The NIF system FeS cluster assembly NifU N-terminal domain-containing protein, from Bacteria, presents a binder with a surface of mixed chemistry. Along its N-terminal helices, aliphatic and aromatic side chains lie among acidic ones, and nearby loops add cysteines and further charge. A partner must shield the nonpolar patches from water without burying polar groups that it cannot satisfy. The variants below examine this problem with a helical minibinder of 94 residues.

Target sequence: MNDDEFEAAVAKIQQEVLSDVRRAFGDVGFERWRKTRYHGRMNDADSFARIRGRCGDTMEIYLKFRDGVVQKATYFTDGCGSSALCGSFTAELAMGRNPDEVCRITGADVLKELGTFPKDEEHCAALAVETLQEALHQYMLNETGQRSEGAAK

Starting binder sequence: SKKERYIERFIRELERFERRYGIDLSKAREAFREALREKASEEEAERFVNLFGRLLSMAPTKEQLASILEKLLRAFFPEYAPVVEDIKRAVYNN

Predicted structure:
Amino acid sequence: MNDDEFEAAVAKIQQEVLSDVRRAFGDVGFERWRKTRYHGRMNDADSFARIRGRCGDTMEIYLKFRDGVVQKATYFTDGCGSSALCGSFTAELAMGRNPDEVCRITGADVLKELGTFPKDEEHCAALAVETLQEALHQYMLNETGQRSEGAAK
Amino acid sequence: SKKERYIERFIRELERFERRYGIDLSKAREAFREALREKASEEEAERFVNLFGRLLSMAPTKEQLASILEKLLRAFFPEYAPVVEDIKRAVYNN
């Protein structure tokens, strides 16, 4: 295979992958997949959680509160694009919300934001929200002063 | 050699995905290793590994990975196309 044939095959494969991703995740998910938001581990978080789902994916959610609302939320995952999308939208849904509002966030809310999403990947939304709820739980424990040793230090 | 370093890098990326998804891609790894040794120049091997890295940065699902590996075999190493069935079994029938 010469250099021109190689580059043509590369371009074709890249376009096919992009098309496959757009078909699976829809326009909303595709754009977030291309340019993720809220990604990263947060060193100065008020709380965080890390949960390994049955699929083997690990989801991390980090929260920082100011004036009673989520000032910053981030996710980190070793999972695929489905896990990253769910982590990103979970973090986004938490932004600006107080603890009562955060506790009402569900996997269905995440899937509604995405619109189009593979049915066999919907467990990624449940894992991300479960991780958010655990991070919130740790924050609430810290605020009561009952068990602050684990999350804030 | 440089070519062998590129091949080993490709193989390590596949092994990461095998561990992530709990699948066995050993036949695919052997096929790609042999194909790259037999059919690719050093420059082609480098470009192939870099292409694979870019495709992986798209964080493919297990099924998308299977499609990527199929496309790579058919485009670059068509005589190794029978391995596509092993990839599909590992991913869909695991």
């Amino acid at each position: 295979m010469n250099d021109d044939e190689f580059e043509a095959a590369v371009a074709k494969i890249q376009q096919e992958v992009l098309s496959d991703v757009r078909r699976a995740f829809g326009d909303v998910g595709f754009e977030r997949w291309r340019k993720t938001r809220y990604h990263g581990r947060m060193n100065d978080a008020d709380s965080f959680a890390r949960i390994r789902g049955r699929c083997g994916d690990t989801m991390e959610i980090y929260l920082k509160f100011r004036d009673g609302v989520v000032q910053k939320a981030t996710y980190f995952t070793d999972g695929c694009g489905s896990s990253a999308l769910c982590g990103s939208f979970t973090a986004e849904l938490a932004m600006g919300r107080n603890p009562d509002e955060v506790c009402r966030i569900t996997g269905a809310d995440v899937l509604k934001e995405l619109g189009t999403f593979p049915k066999d990947e919907e467990h990624c939304a449940a894992l991300a929200v479960e991780t958010l709820q655990e991070a919130l739980h740790q924050y609430m424990l810290n605020e009561t002063g009952q068990r602050s040793e684990g999350a804030a230090k | 050699s440089k070519k062998e370093r590129y091949i080993e890098r490709f193989i390590r990326e596949l092994e990461r995905f095998e561990r992530r998804y709990g699948i066995d891609l050993s036949k695919a790894r052997e096929a790609f290793r042999e194909a790259l040794r037999e059919k690719a120049s050093e420059e082609e091997a480098e470009r192939f590994v870099n292409l694979f890295g870019r495709l992986l940065s798209m964080a493919p699902t297990k099924e998308q990975l299977a499609s990527i590996l199929e496309k790579l075999l058919r485009a670059f190493f068509p005589e190794y196309a029978p391995v596509v069935e092993d990839i599909k079994r590992a991913v869909y029938n695991n």

Every complex described here is a computed model, and every outcome is a prediction rather than a measurement.

The starting design engages the target through helices 3 and 4 and the loop between them. On helix 3, Arg47 pairs with target Asp3 and Glu7, while Leu51, Leu55 and Met58 follow the target helix from Val10 to Leu18. Helix 4 contributes Ile68, Lys71 and Phe76. Each variant carries one substitution in the running best and is compared with it.

## Variant 1: Lys71Asn

Lys71Asn, in helix 4, is predicted to impair binding. The original lysine lies against target Glu16 and forms a salt bridge with target Asp20. Asparagine is shorter and uncharged, so it may suit this acidic stretch less well, but the variant cannot be placed reliably on the target and its contacts are unknown.

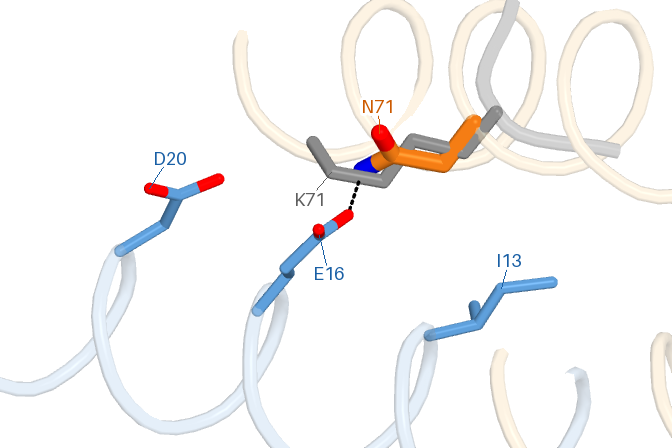
Lys71Asn beside target Ile13, Glu16 and Asp20, with the old side chain in gray, the new one in orange and target residues in blue. Only one of the repeated predictions is pictured each time, with dashes for its possible hydrogen bonds; a bond that most other predictions lack is treated as absent in the text.

## Variant 2: Pro60Met

With Pro60Met, in the loop between helices 3 and 4, predicted affinity increases. Proline only grazes target Cys80, whereas methionine reaches target Phe25, Trp33, Gly81 and Leu85. Its flexible, nonpolar side chain plausibly fills an aromatic-lined patch that proline leaves open. Elsewhere, binder Phe48 and Leu51 gain contact with target Phe6, while Leu51, Leu55 and Ala59 lose target Gln14, Val17 and Cys80, respectively. The substitution is carried forward.

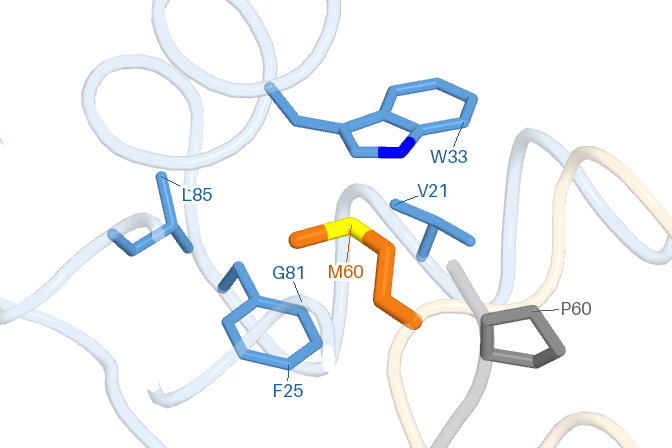
Pro60Met with target Val21, Phe25, Trp33, Gly81 and Leu85.

## Variant 3: Arg20Asn

Arg20Asn, in helix 1, leaves predicted affinity essentially unchanged. Arginine makes only glancing contact with target Asp78 and Gly79, and asparagine remains just within reach of Asp78. In this pose the position seems to contribute little, and the running best keeps its arginine.

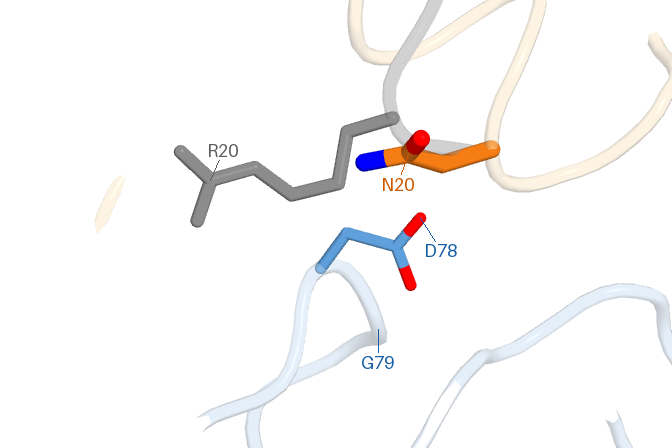
Arg20Asn near target Asp78 and Gly79.

## Variant 4: Gln64Trp

The helix 4 variant Gln64Trp underperforms in silico by a wide margin. Glutamine lightly brushes target Asp20, Val21, Ala24 and Phe25, and tryptophan presses against the same residues. Farther along the interface, however, binder Phe48 and Leu51 part from target Phe6. The large, rigid indole may be accommodated only at the expense of the fit elsewhere, so closer local contact need not mean a better complex.

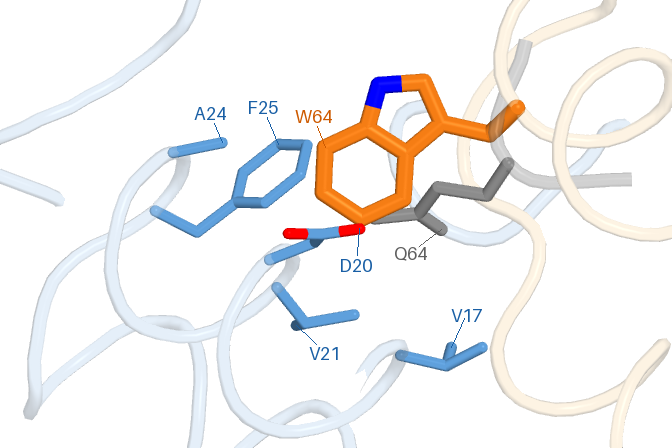
Gln64Trp with target Val17, Asp20, Val21, Ala24 and Phe25.

## Variant 5: Gln64Met

At the same position, Gln64Met is comparable to the running best by the score. Methionine turns the marginal contacts of glutamine into packing against target Val21 and Phe25, without the distant losses seen with tryptophan. The contacts do not explain why this brings no benefit, although the cost of ordering a flexible chain could offset the gain. The substitution is not retained.

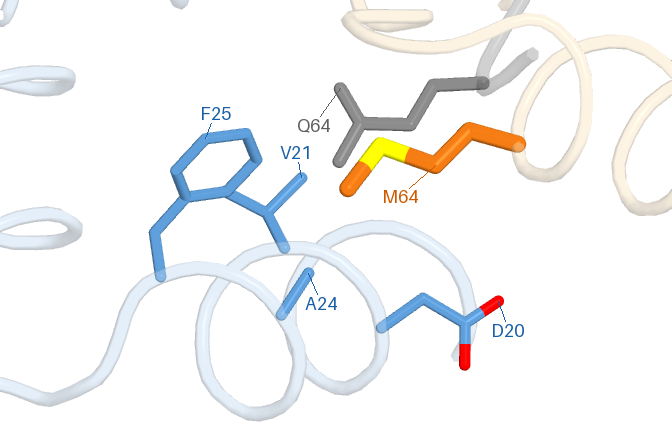
Gln64Met with target Asp20, Val21, Ala24 and Phe25.

## Variant 6: Ile68Val

Ile68Val, also in helix 4, is predicted to have little effect on binding. Both side chains rest on target Val17. Valine preserves the branched, nonpolar character of isoleucine, which suggests that the extra carbon is dispensable here. Isoleucine stays in the running best.

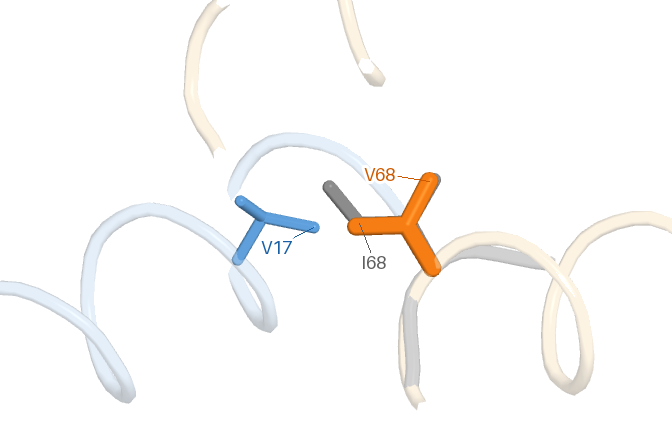
Ile68Val opposite target Val17.

## Variant 7: Phe76Tyr

Predicted affinity decreases sharply with Phe76Tyr, in helix 4. Phenylalanine sits among target Met1, Phe6 and Ala9, a nonpolar cluster at the N terminus. Tyrosine adds a hydroxyl that would be costly to bury without a hydrogen-bond partner and might also crowd the site. This reading is tentative, because the variant yields no dependable model of the complex.

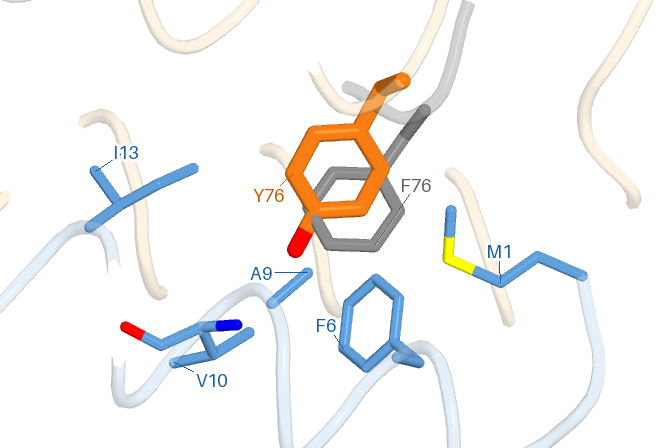
Phe76Tyr with target Met1, Phe6, Ala9, Val10 and Ile13.

## Variant 8: Tyr21Trp

Tyr21Trp, in helix 1, performs about as well as the running best in silico. Tyrosine scarcely reaches target Cys80, while the larger tryptophan settles against it. Closer contact with this loop residue is apparently not enough to matter, and the substitution is set aside.

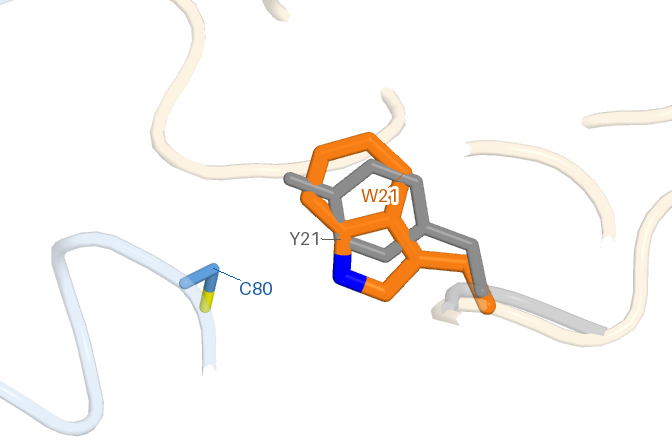
Tyr21Trp beside target Cys80, with the old binder superimposed on the new pose.

## Variant 9: Met60Gly

The loop variant Met60Gly is inferior by the score. Removing the side chain gives up the packing against target Phe25, Trp33, Gly81 and Leu85, and binder Phe48 and Leu51 also lose target Phe6. Glycine forms a backbone hydrogen bond to target Ser82, and binder Leu55 regains target Val17, but these appear to be poor compensation for vacating the aromatic patch. A more flexible loop may add to the cost.

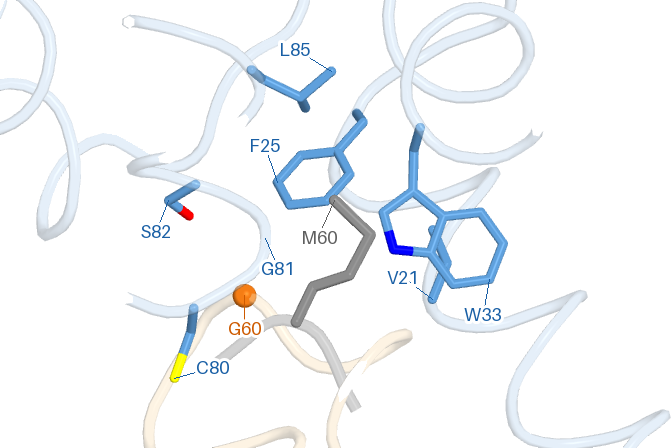
Met60Gly with target Val21, Phe25, Trp33, Cys80, Gly81, Ser82 and Leu85.

## Variant 10: Lys71Ser

When Lys71Ser is introduced into helix 4, predicted affinity decreases. In the running best, lysine lies along target Ile13 and Glu16, whereas serine reaches only Ile13. Together with the asparagine result, this suggests that a short, neutral polar residue is inadequate here. Both substitutions remove length and charge at once, so neither shows which property matters more.

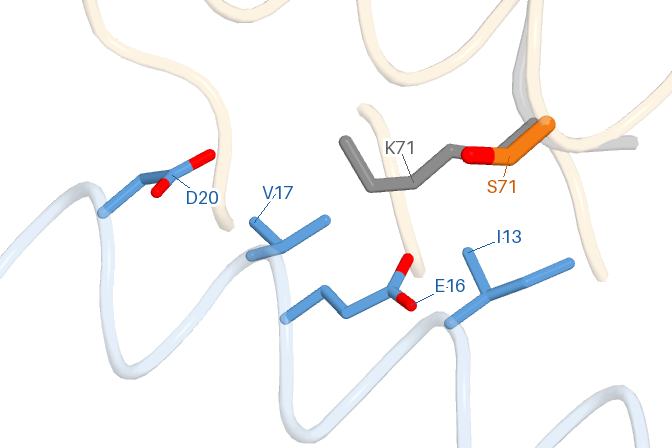
Lys71Ser with target Ile13, Glu16, Val17 and Asp20.

## Variant 11: Phe76Leu

Phe76Leu underperforms the running best in silico. Leucine maintains contact with target Met1 and Phe6 but loses Ala9. Nonpolar character alone therefore seems insufficient, and the reach and flat shape of the phenyl ring probably count as well. The penalty is smaller than for tyrosine, consistent with a site that tolerates incomplete filling better than an added hydroxyl.

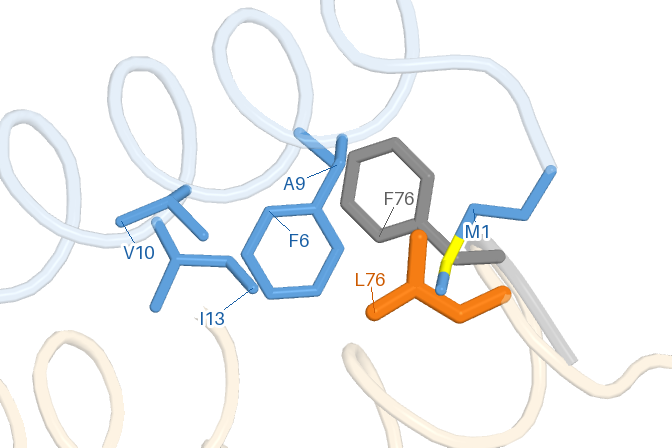
Phe76Leu with target Met1, Phe6, Ala9, Val10 and Ile13.

## Variant 12: Leu51Ala

Leu51Ala, in helix 3, is predicted to improve binding. Alanine touches target Phe6 and Val10, just as leucine does, so the contacts alone do not account for the result. One possibility is that the helices approach closely enough for a methyl group to fit more comfortably than a bulky side chain. Ala51 joins Met60 in the running best.

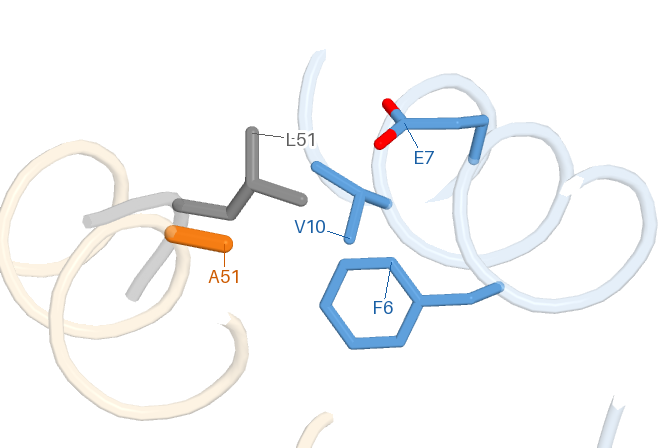
Leu51Ala opposite target Phe6, Glu7 and Val10.

## Variant 13: Met60Ile

Predicted affinity holds roughly steady with Met60Ile. Methionine now contacts target Val21, Phe25, Trp33, Gly81 and Leu85. Isoleucine loses Gly81 and Leu85 but keeps the rest and adds a backbone hydrogen bond to target Ser82. Binder Thr61 also meets target Pro118, and binder Glu63 is no longer close to the like charge of target Glu121. Another sizeable nonpolar residue can apparently serve here, although methionine is retained.

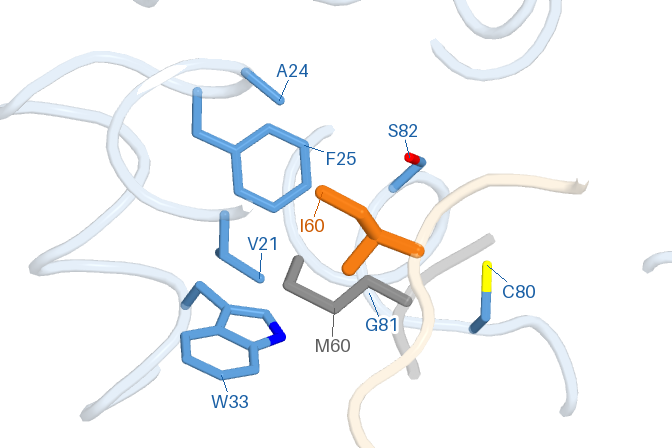
Met60Ile with target Val21, Ala24, Phe25, Trp33, Cys80, Gly81 and Ser82.

## Variant 14: Met60His

Met60His is predicted to impair binding. Histidine still lies against target Phe25, Trp33 and Gly81, with a hydrogen bond to Trp33 and another between its backbone and that of Gly81, but it loses target Val21 and Leu85. The new bonds may not repay the cost of removing water from a polar ring. Across proline, glycine, histidine, isoleucine and methionine, the predictions favor a side chain that is both nonpolar and able to reach into the patch.

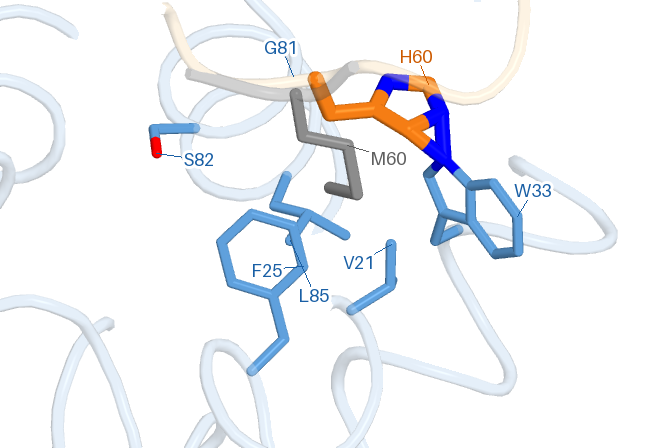
Met60His with target Val21, Phe25, Trp33, Gly81, Ser82 and Leu85.

## Variant 15: Leu55Asn

By the score, the helix 3 variant Leu55Asn is inferior to the running best. Leucine fits against target Ile13 and Gln14, while asparagine only skims Gln14 and Val17. Binder Phe52 picks up target Val10 and Ile13, but binder Phe48, Ala51 and Met58 lose target Phe6, Val10 and Gln14, respectively. A polar amide in this largely nonpolar seam seems to disturb packing along the helix.

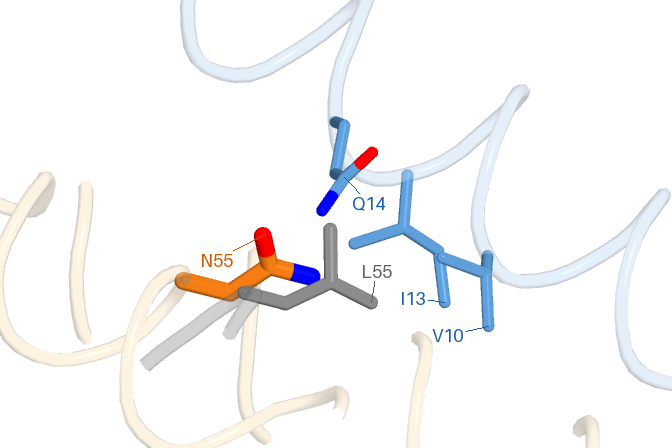
Leu55Asn with target Val10, Ile13 and Gln14.

## Variant 16: Leu55Lys

Leu55Lys also underperforms in silico. The binder shifts on the target, and lysine lies against target Val17 and Trp33 instead of Ile13 and Gln14. On binder helix 1, Arg16 now hydrogen-bonds to the backbone of target Asp78, Phe17 meets target Cys80, and Arg20 pairs with target Glu121. In exchange, binder Arg47 loses its salt bridge to target Asp3, and Phe48 and Ala51 leave target Phe6. As with asparagine, a polar group at position 55 appears to unseat helix 3.

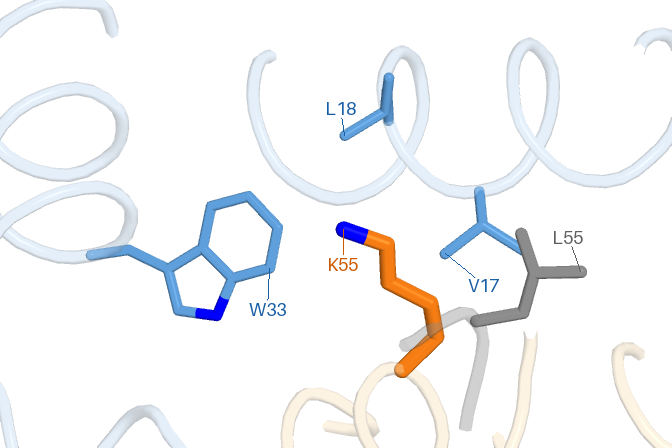
Leu55Lys with target Val17, Leu18 and Trp33, with the old binder superimposed on the new pose.

## Variant 17: Gln64Ile

With Gln64Ile, in helix 4, predicted affinity increases greatly. Where glutamine only brushes the surface, isoleucine packs against target Asp20 and Val21. Binder Arg20 gains contact with target Cys55 and Asp57 and a salt bridge to target Glu121. That glutamate is no longer in contact with binder Thr61 or close to the like charge of binder Glu63.

Since methionine is neutral and tryptophan strongly unfavorable, hydrophobicity alone is an unlikely explanation. A compact, branched side chain may seat the binder in a way that also improves charge pairing, although those earlier variants were made before Leu51Ala. The substitution is kept.

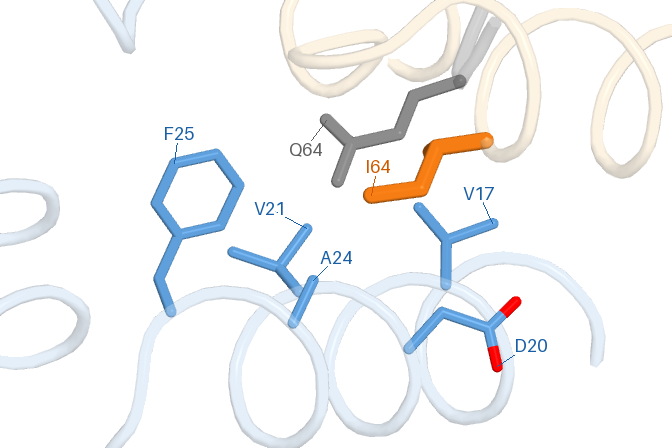
Gln64Ile with target Val17, Asp20, Val21, Ala24 and Phe25.

## The resulting design and the preferences of the site

The best design overall is variant 17, which combines Pro60Met, Leu51Ala and Gln64Ile. It far outperforms the starting design in silico, and its interface is modelled with confidence.

Final binder sequence: SKKERYIERFIRELERFERRYGIDLSKAREAFREALREKASEEEAERFVNAFGRLLSMAMTKEILASILEKLLRAFFPEYAPVVEDIKRAVYNN

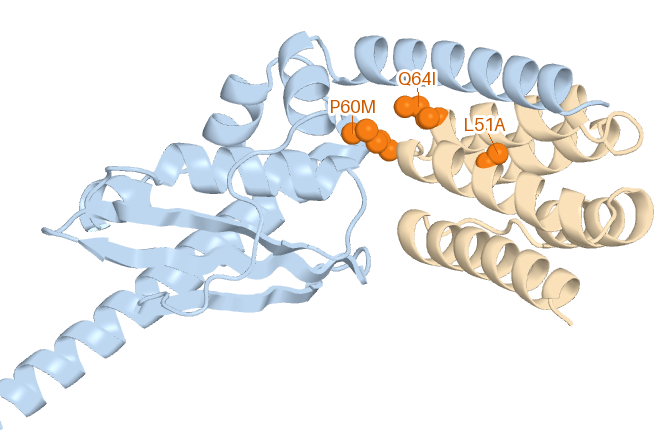
The whole final complex, with the target in pale blue, the binder in pale orange and the side chains of Ala51, Met60 and Ile64 as orange spheres.

The predictions favor a continuous nonpolar seam with side chains sized to each position. At one end, binder Phe48, Ala51 and Phe76 gather around target Phe6, with alanine preferred to leucine at 51 and phenylalanine to leucine or tyrosine at 76. In the middle, binder Leu55, Met58 and Ile68 cover the target from Ile13 to Leu18, and valine serves about equally at 68. At the other end, methionine or isoleucine at binder position 60 meets target Phe25 and Trp33, and isoleucine at 64 fits against target Val21.

Around this seam, the models place long basic side chains by the target's acids: binder Arg47 at Asp3, Lys71 at Glu16, and Arg20 at Asp57 and Glu121. Of these, only Lys71 is supported by substitution, since Arg47 is never varied and Arg20 is replaced, without effect, before its salt bridges form. The predictions disfavor polar residues at binder position 55, proline, glycine or histidine at 60, a bulky indole at 64, short neutral residues at 71 and a ring hydroxyl at 76.